Substitutions in an antibody Fv against an Enterococcus LXG domain-containing protein

The binder covers a largely helical surface of an LXG domain-containing protein from Enterococcus, where glutamates and aspartates lie among polar and hydrophobic side chains. All structures and binding outcomes here are computed, and none is measured.

Target sequence, possibly a single domain: MLTDDLKKIIELLLKVNRLYENKIFDASEILELKENTEGMYTELSNLKNTINTLNSMESKDAEELVSSFVGLYSDLNMIIDNVTEVKEFLVQGFPNMERIYEEQTGKKLDS

Starting Fv: VH: EVQLLESGGGLVQPGGSLRLSCAASGFKVRFRDMAWVRQAPGKGLEWVSLLEYEGGDTYYADSVKGRFTISRDNSKNTLFLQMNRLRVEDTAVYFCVRVRLGPSRAFPLWGRGTLVTVSS VL: DIQMTQSPSTLSASVGDRVTMTCRASQTIIVDLAWYQQKPGKAPKLLIYQAFRLESGIPSRFSGSGSGTEFTLTISSLQPDDVATYYCQQYFSPPTFGLGTKVEIK

Here is the predicted structure of the unmutated complex.
Amino acid sequence: MLTDDLKKIIELLLKVNRLYENKIFDASEILELKENTEGMYTELSNLKNTINTLNSMESKDAEELVSSFVGLYSDLNMIIDNVTEVKEFLVQGFPNMERIYEEQTGKKLDS
Amino acid sequence: EVQLLESGGGLVQPGGSLRLSCAASGFKVRFRDMAWVRQAPGKGLEWVSLLEYEGGDTYYADSVKGRFTISRDNSKNTLFLQMNRLRVEDTAVYFCVRVRLGPSRAFPLWGRGTLVTVSS
Amino acid sequence: DIQMTQSPSTLSASVGDRVTMTCRASQTIIVDLAWYQQKPGKAPKLLIYQAFRLESGIPSRFSGSGSGTEFTLTISSLQPDDVATYYCQQYFSPPTFGLGTKVEIK
Repeated sequence: MLTDDLKKIIELLLKVNRLYENKIFDASEILELKENTEGMYTELSNLKNTINTLNSMESKDAEELVSSFVGLYSDLNMIIDNVTEVKEFLVQGFPNMERIYEEQTGKKLDS
Repeated sequence: EVQLLESGGGLVQPGGSLRLSCAASGFKVRFRDMAWVRQAPGKGLEWVSLLEYEGGDTYYADSVKGRFTISRDNSKNTLFLQMNRLRVEDTAVYFCVRVRLGPSRAFPLWGRGTLVTVSS
Repeated sequence: DIQMTQSPSTLSASVGDRVTMTCRASQTIIVDLAWYQQKPGKAPKLLIYQAFRLESGIPSRFSGSGSGTEFTLTISSLQPDDVATYYCQQYFSPPTFGLGTKVEIK
């Protein structure tokens, strides 16, 4: 599931940061990422419930239709929010990653 | 600790100028959408301006368009609001805010605000 | 511009009461609505986004509901710490806020 993959990506980025003595991401950036993605697993459960409702829909029920589409809109927005948080966290590390590359290799990282 | 701290408010006469600053700590303004929201004394909230993260656009409320300019200095991790041709109705506490990333564009992080008083 | 109308302007209730306030948009905003709490002399604090999603760290006695044009913020059991003015804000278009509902204790 996408949410599980995002959690694994976060865990791996933090593991790599520790390997590099916390020189890629600072402590406050890490704390904020954790806080901003705290509800990610709950959001996965919400999407699964919405999918189950849509999948089990066998009769016309306008209230159920509206509730399901509004729910899906909100669930997808939250997924996009979480993907964006992870992407921007990664982007924050690029200046330090480039500096580390230059220090270790003596080469500039081409644009 | 993630914080926003505004400064630069004060008393000015109509037609004058002020530059507000918002120092960010705990995150880099370069990578976040930032905004200014104001509150006239005893009144509600009004969005003023938004700056998209690096490479994006700026946006202004109609009430301030052409008079206010939002900008940032990434080396100082600071957001600015240049306010020109100030009017009495610009009197307010000005809050620096960080916008949520993605489509859920609420304002989760607010500074303490800085008071701008425009009076003759 | 999307106009946000809040009601009531002022609400008095006793500690432990269920408190409900409403926010109406002049056109549909689906669920692109946030609720804020503001205490005197302080910055607003985000409570709810996406109409019903609770912000991290906010007590579970706060809840939001609604979609389209009609939205509700509920405090299930009013506490003294909840004395504040509450604002709704749409973000479907350039943001606009309601005028607020002031909550007081009798």

Numbering is sequential along each chain. Binder residues are marked VH or VL, and unmarked residues belong to the target. Each round modifies the incumbent, the best design so far, and is judged against it.

Round 1. VH proline 108 to arginine changes a CDR-H3 residue that has no lasting contact with the target. With this substitution, the modelled complex seems more tightly bound. VH Arg108 hydrogen bonds to Asn36, and its charge probably suits the acidic surroundings. The variant becomes the incumbent.

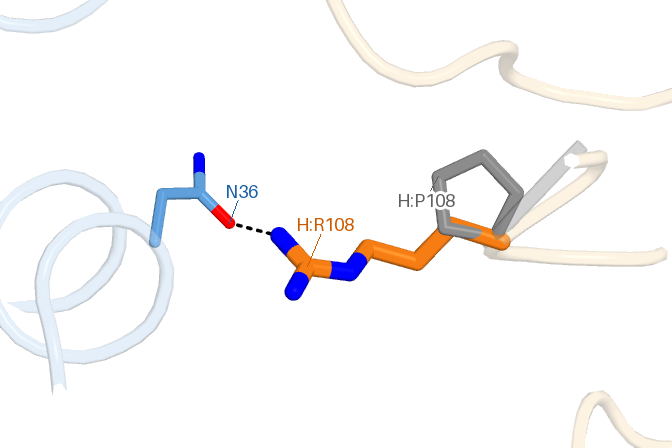
VH proline 108 to arginine near Asn36, with the old side chain gray, the new one orange and target residues blue. These views use one predicted model apiece and draw its polar contacts as dashes; a bond that most other predictions lack is treated as absent in the text.

Round 2. VH leucine 101 to proline, in CDR-H3, comes with VL arginine 53 to lysine, in CDR-L2. The leucine lies against Thr84, Glu85 and Glu88, while the arginine hydrogen bonds to Ser74, pairs with Asp75 and touches Met78. Predicted affinity stays about the same. The proline gives up Glu88, and the lysine keeps only Met78. VH Tyr53 also leaves Glu88, but VH Arg32 gains a salt bridge to it, which may offset the losses. The incumbent stays.

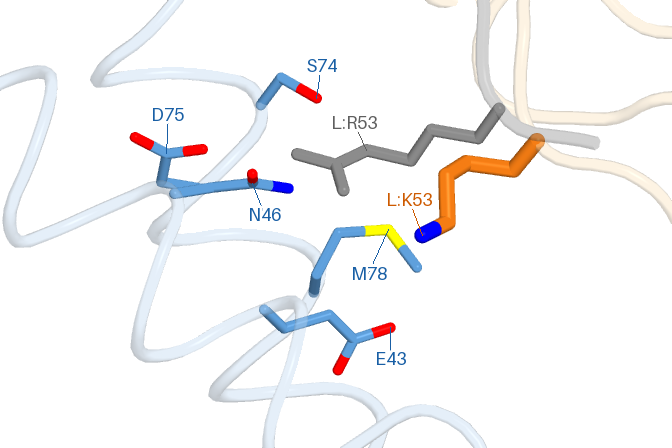
VL arginine 53 to lysine near Ser74, Asp75 and Met78.

Round 3. VH leucine 101 to arginine replaces the side chain resting on Thr84, Glu85 and Glu88. Carrying it, the binder is essentially unchanged in predicted binding. The arginine keeps those contacts and forms a salt bridge with Glu85, while VH Arg32 loses its own. One cation seems simply to replace another, and the leucine is retained.

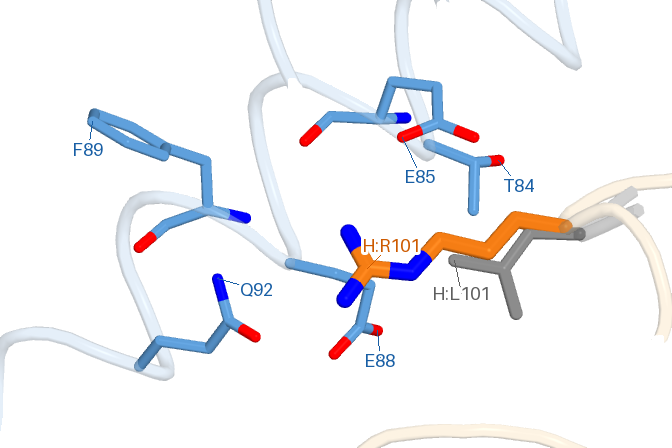
VH leucine 101 to arginine near Thr84, Glu85 and Glu88.

Round 4. VL aspartate 32 to tyrosine, in CDR-L1, accompanies VL arginine 53 to glutamine. The aspartate touches and hydrogen bonds to Tyr73, and the arginine engages Ser74, Asp75 and Met78. With both, the modelled complex seems more loosely bound. The tyrosine preserves the Tyr73 contacts, and the glutamine keeps Ser74 and Met78 but cannot form the Asp75 salt bridge. That bridge also disappeared in round 2 without a net penalty, so lost positive charge or the tyrosine's bulk may matter more. Neither is kept.

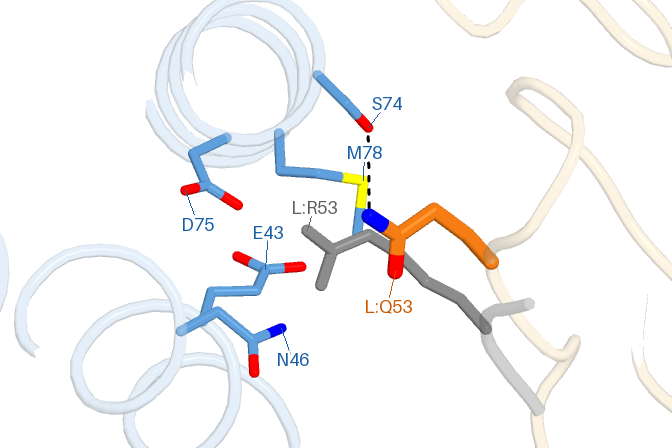
VL arginine 53 to glutamine near Ser74, Asp75 and Met78.

Round 5. VH phenylalanine 31 to arginine and VL valine 31 to threonine alter the first CDR of each chain. The phenylalanine rests on Val91 and Gln92, and the valine on Tyr73. Predicted affinity for this variant goes up. VH Arg31 still touches Val91 and adds a salt bridge to Glu88, whereas VL Thr31 only grazes Val70, Tyr73 and Ser74. The new charge pair is the likelier cause, though this round cannot separate the substitutions. Both enter the incumbent.

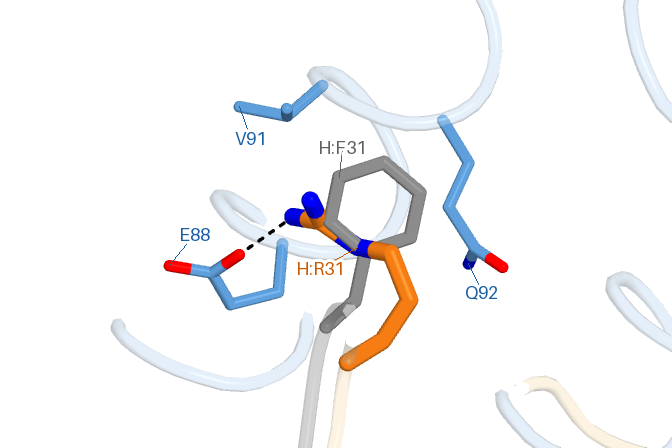
VH phenylalanine 31 to arginine near Glu88, Val91 and Gln92.

Round 6. VH serine 104 to tyrosine, in CDR-H3, is paired with VL glutamine 50 to leucine, in CDR-L2. The serine hydrogen bonds to Asp81 through backbone and side chain, and the glutamine lies against Asn77 and hydrogen bonds to it. Carrying both, the binder is severely impaired in predicted binding. It cannot be placed reliably on the target, so its new contacts are unknown. A ring may not fit where the serine sits, and leucine has no side-chain group for hydrogen bonding. Both are discarded.

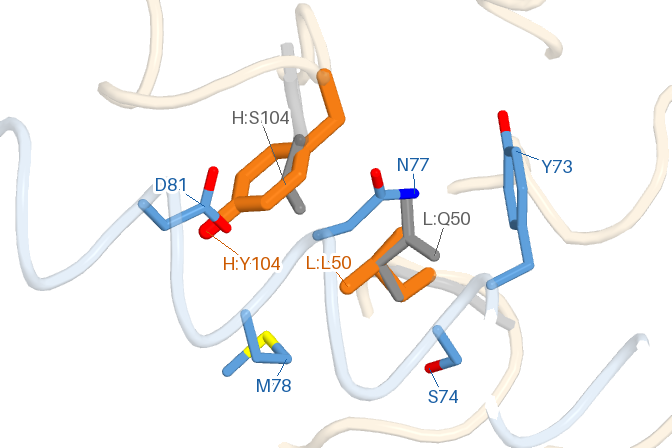
VL glutamine 50 to leucine and VH serine 104 to tyrosine, laid onto the earlier design's pose near Ser74, Asn77 and Asp81.

Round 7. VH arginine 31 to phenylalanine is combined with VH serine 104 to threonine. The arginine pairs with Glu88 and touches Val91, and the serine bonds to Asp81. With these substitutions, the modelled complex seems less tightly bound. VH Phe31 touches only Gln92, while VH Thr104 preserves the Asp81 bonds and nestles against Asn77 and Asp81. Losing the Glu88 salt bridge is the more plausible cost. The incumbent stands.

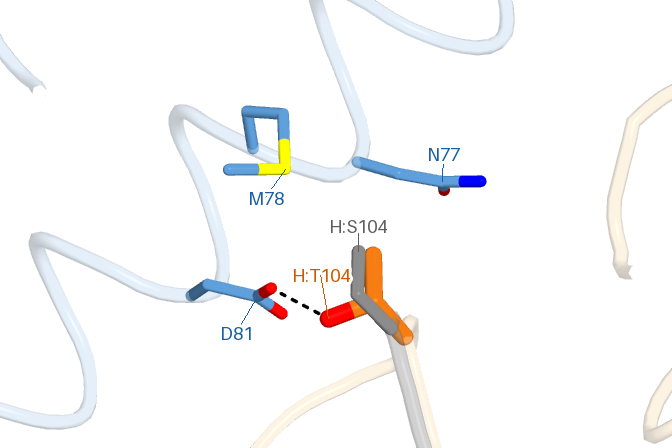
VH serine 104 to threonine near Asn77, Met78 and Asp81.

Round 8. VH arginine 32 to lysine, in CDR-H1, comes with VL serine 56 to threonine, in CDR-L2. The arginine forms salt bridges with Glu32 and Glu85, and the serine hydrogen bonds to Glu38. Predicted affinity holds roughly level. The lysine retains only Glu32, while the threonine keeps Glu38 and adds a bond to the Glu35 backbone. A small loss and gain may cancel. Neither is adopted.

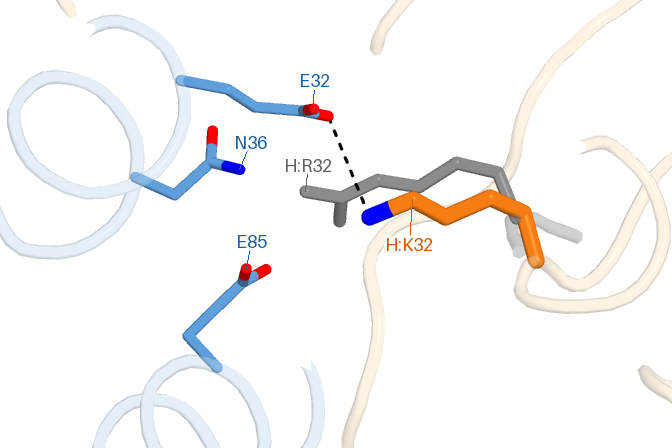
VH arginine 32 to lysine near Glu32, Asn36 and Glu85.

Round 9. VH leucine 101 to arginine returns, now alongside VH Arg31, with the leucine still against Thr84, Glu85 and Glu88. Carrying it, the binder is about equal to the incumbent in predicted binding. The arginine again keeps these neighbours and pairs with Glu85. Elsewhere, VH Arg31 bonds to the Glu88 backbone, and VH Arg100 and VL Tyr49 reach Glu43. The contacts do not explain why these additions bring no benefit. The leucine stays.

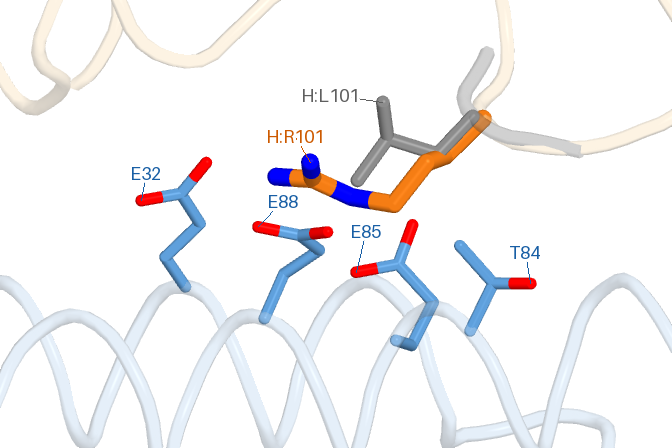
VH leucine 101 to arginine near Glu32, Thr84, Glu85 and Glu88.

Round 10. VH leucine 101 to glutamine and VH serine 104 to tyrosine replace the CDR-H3 residues that cover Thr84, Glu85 and Glu88 and bond to Asp81, respectively. With the pair, the modelled complex seems far more loosely bound. The glutamine touches only Asp81, and the tyrosine finds no stable partner. Tyrosine at VH 104 is shared with round 6, which suggests that its bulk displaces the loop, although it is never tested alone. Both are dropped.

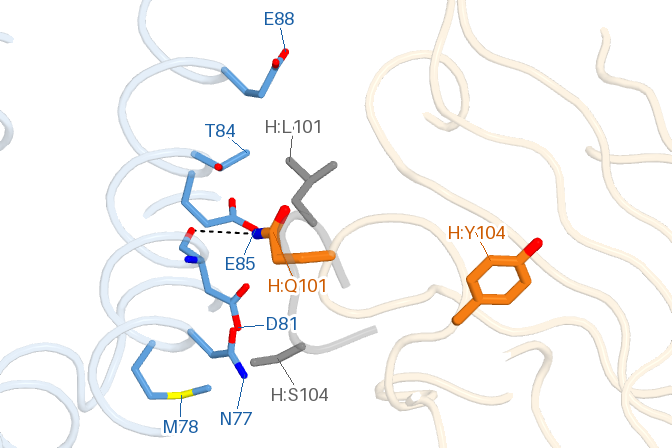
VH leucine 101 to glutamine and VH serine 104 to tyrosine near Asp81, Thr84, Glu85 and Glu88.

Round 11. VH valine 29 to isoleucine, in CDR-H1, accompanies VL phenylalanine 92 to tyrosine, in CDR-L3. The valine makes no steady target contact, and the phenylalanine just brushes Tyr73. Predicted affinity is much the same. The new residues behave like the old ones, probably because these are conservative changes at the margins. The incumbent remains.

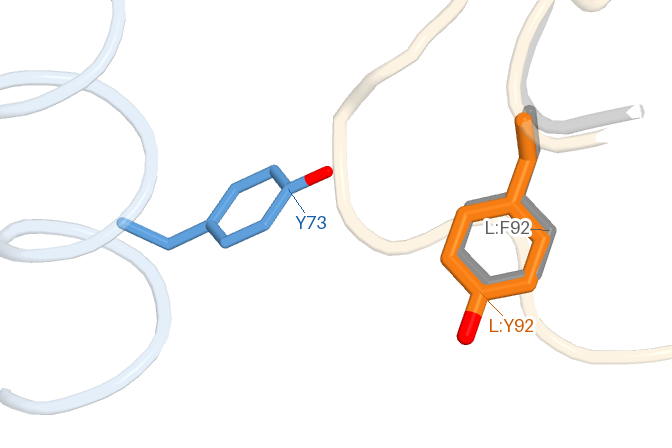
VL phenylalanine 92 to tyrosine near Tyr73.

Round 12. VH proline 103 to threonine and VH serine 104 to threonine change adjacent CDR-H3 residues. The proline lies against Asn77 and Ile80, and the serine bonds to Asp81. Carrying both, the binder is improved in predicted binding. VH Thr103 keeps the proline's contacts, bonds to the Asn77 backbone and joins VH Thr104 in holding Asp81 through backbone and side chain. Unlike proline, threonine offers a backbone NH and a hydroxyl, which plausibly explains the gain, though neither substitution is isolated. VH Phe27 and VH Arg32 also settle against Glu32, and VH Arg100 pairs with Glu43. This variant becomes the incumbent.

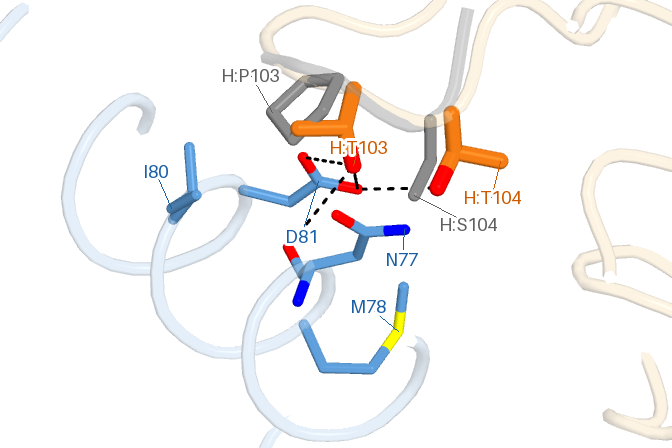
VH proline 103 to threonine and VH serine 104 to threonine near Asn77, Ile80 and Asp81.

Round 13. VH arginine 31 to glutamine comes with VL isoleucine 30 to leucine, in CDR-L1. The arginine pairs with Glu88 and touches Gln92, and the isoleucine rests on Tyr73. With these, the modelled complex seems more weakly bound. The Gln92 and Tyr73 contacts survive, but the salt bridge does not. As in rounds 5 and 7, the design with arginine at VH 31 fares better, pointing to its charge. Neither substitution is kept.

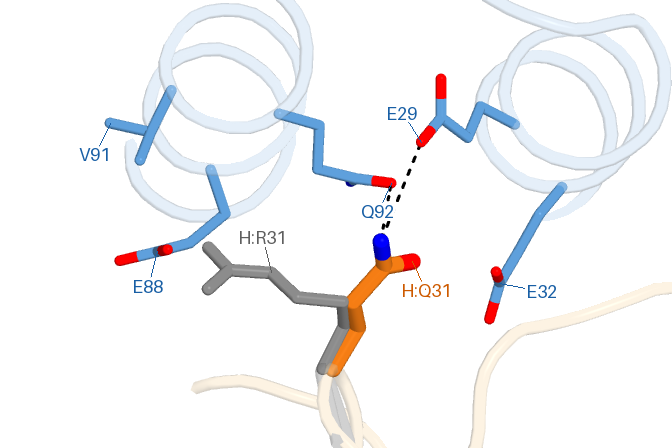
VH arginine 31 to glutamine near Glu88, Val91 and Gln92.

Round 14. VH leucine 101 to isoleucine is paired with VL tyrosine 49 to lysine, in the framework. The leucine covers Thr84, Glu85 and Glu88, while the tyrosine lies against Glu43 and Met78 and hydrogen bonds to Glu43. Predicted affinity goes down. The isoleucine keeps the leucine's contacts, but the lysine touches only Met78. VH Arg100 also loses Glu43, and the packing against Glu32 loosens. The tyrosine ring may support this arrangement in a way that a flexible cation cannot. The incumbent stands.

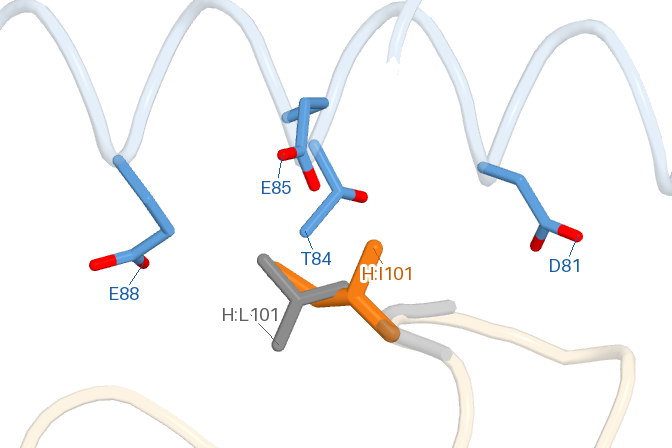
VH leucine 101 to isoleucine near Thr84, Glu85 and Glu88.

Round 15. VH glutamate 52 to isoleucine, in CDR-H2, accompanies VL threonine 31 to valine. The glutamate has no lasting target contact, and the threonine skims Val70, Tyr73 and Ser74. Carrying both, the binder is effectively unchanged in predicted binding. The isoleucine likewise finds no partner, while the valine rests on Tyr73 again and VH Thr103 loses its bond to the Asn77 backbone. The result suggests that VL Thr31 contributes little. Neither is adopted.

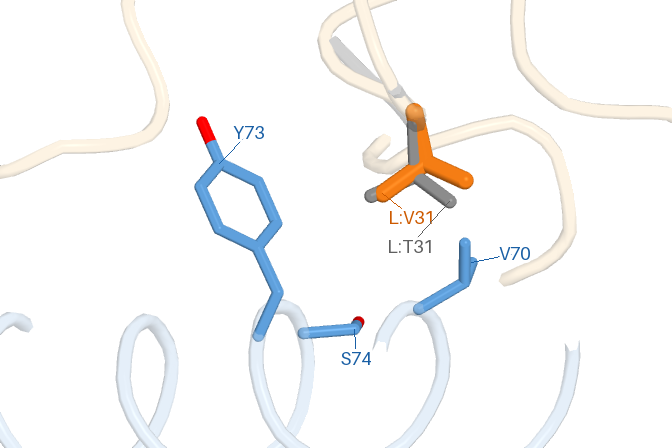
VL threonine 31 to valine near Val70, Tyr73 and Ser74.

The best design is the round 12 variant, carrying VH Arg31, VH Thr103, VH Thr104, VH Arg108 and VL Thr31. Its predicted binding is far better than that of the starting Fv, and its modelled interface is moderately confident. The bond from VH Arg108 to Asn36 is not among its steady contacts.

Final Fv: VH: EVQLLESGGGLVQPGGSLRLSCAASGFKVRRRDMAWVRQAPGKGLEWVSLLEYEGGDTYYADSVKGRFTISRDNSKNTLFLQMNRLRVEDTAVYFCVRVRLGTTRAFRLWGRGTLVTVSS VL: DIQMTQSPSTLSASVGDRVTMTCRASQTIITDLAWYQQKPGKAPKLLIYQAFRLESGIPSRFSGSGSGTEFTLTISSLQPDDVATYYCQQYFSPPTFGLGTKVEIK

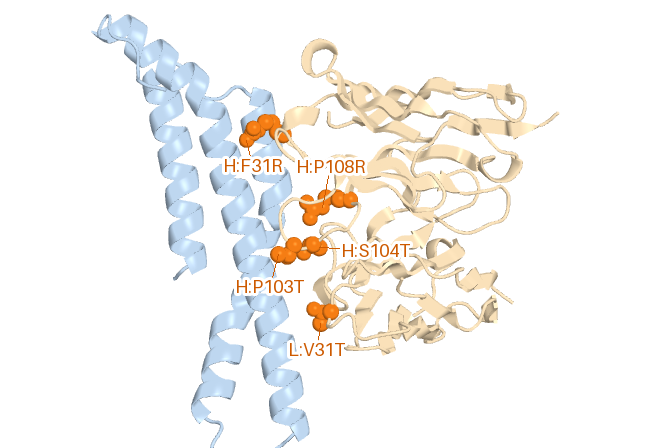
The final complex, with the target pale blue, the binder pale orange and side chains that differ from the start as orange spheres.

For this target, the predictions favor positive side chains that can reach its carboxylates, most clearly arginine at VH 31 facing Glu88. VH Lys28, VH Arg32, VH Arg98 and VH Arg100 engage Glu29, Glu32, Glu85 and Glu43, and arginine outperforms proline at VH 108. At Asp81, the predictions favor small hydroxyl-bearing residues at VH 103 and 104 whose backbones also donate hydrogen bonds. On VL, they support keeping Asp32 against Tyr73, Tyr49 against Glu43 and Met78, polar Gln50, and a cation at position 53, although each is tested only in combination.

The predictions argue most strongly against a bulky aromatic at VH 104, and also against a neutral residue at VH 31. Extra charge is no general remedy: arginine at VH 101 offers no predicted advantage over leucine, and the variant with lysine at VL 49 fares worse.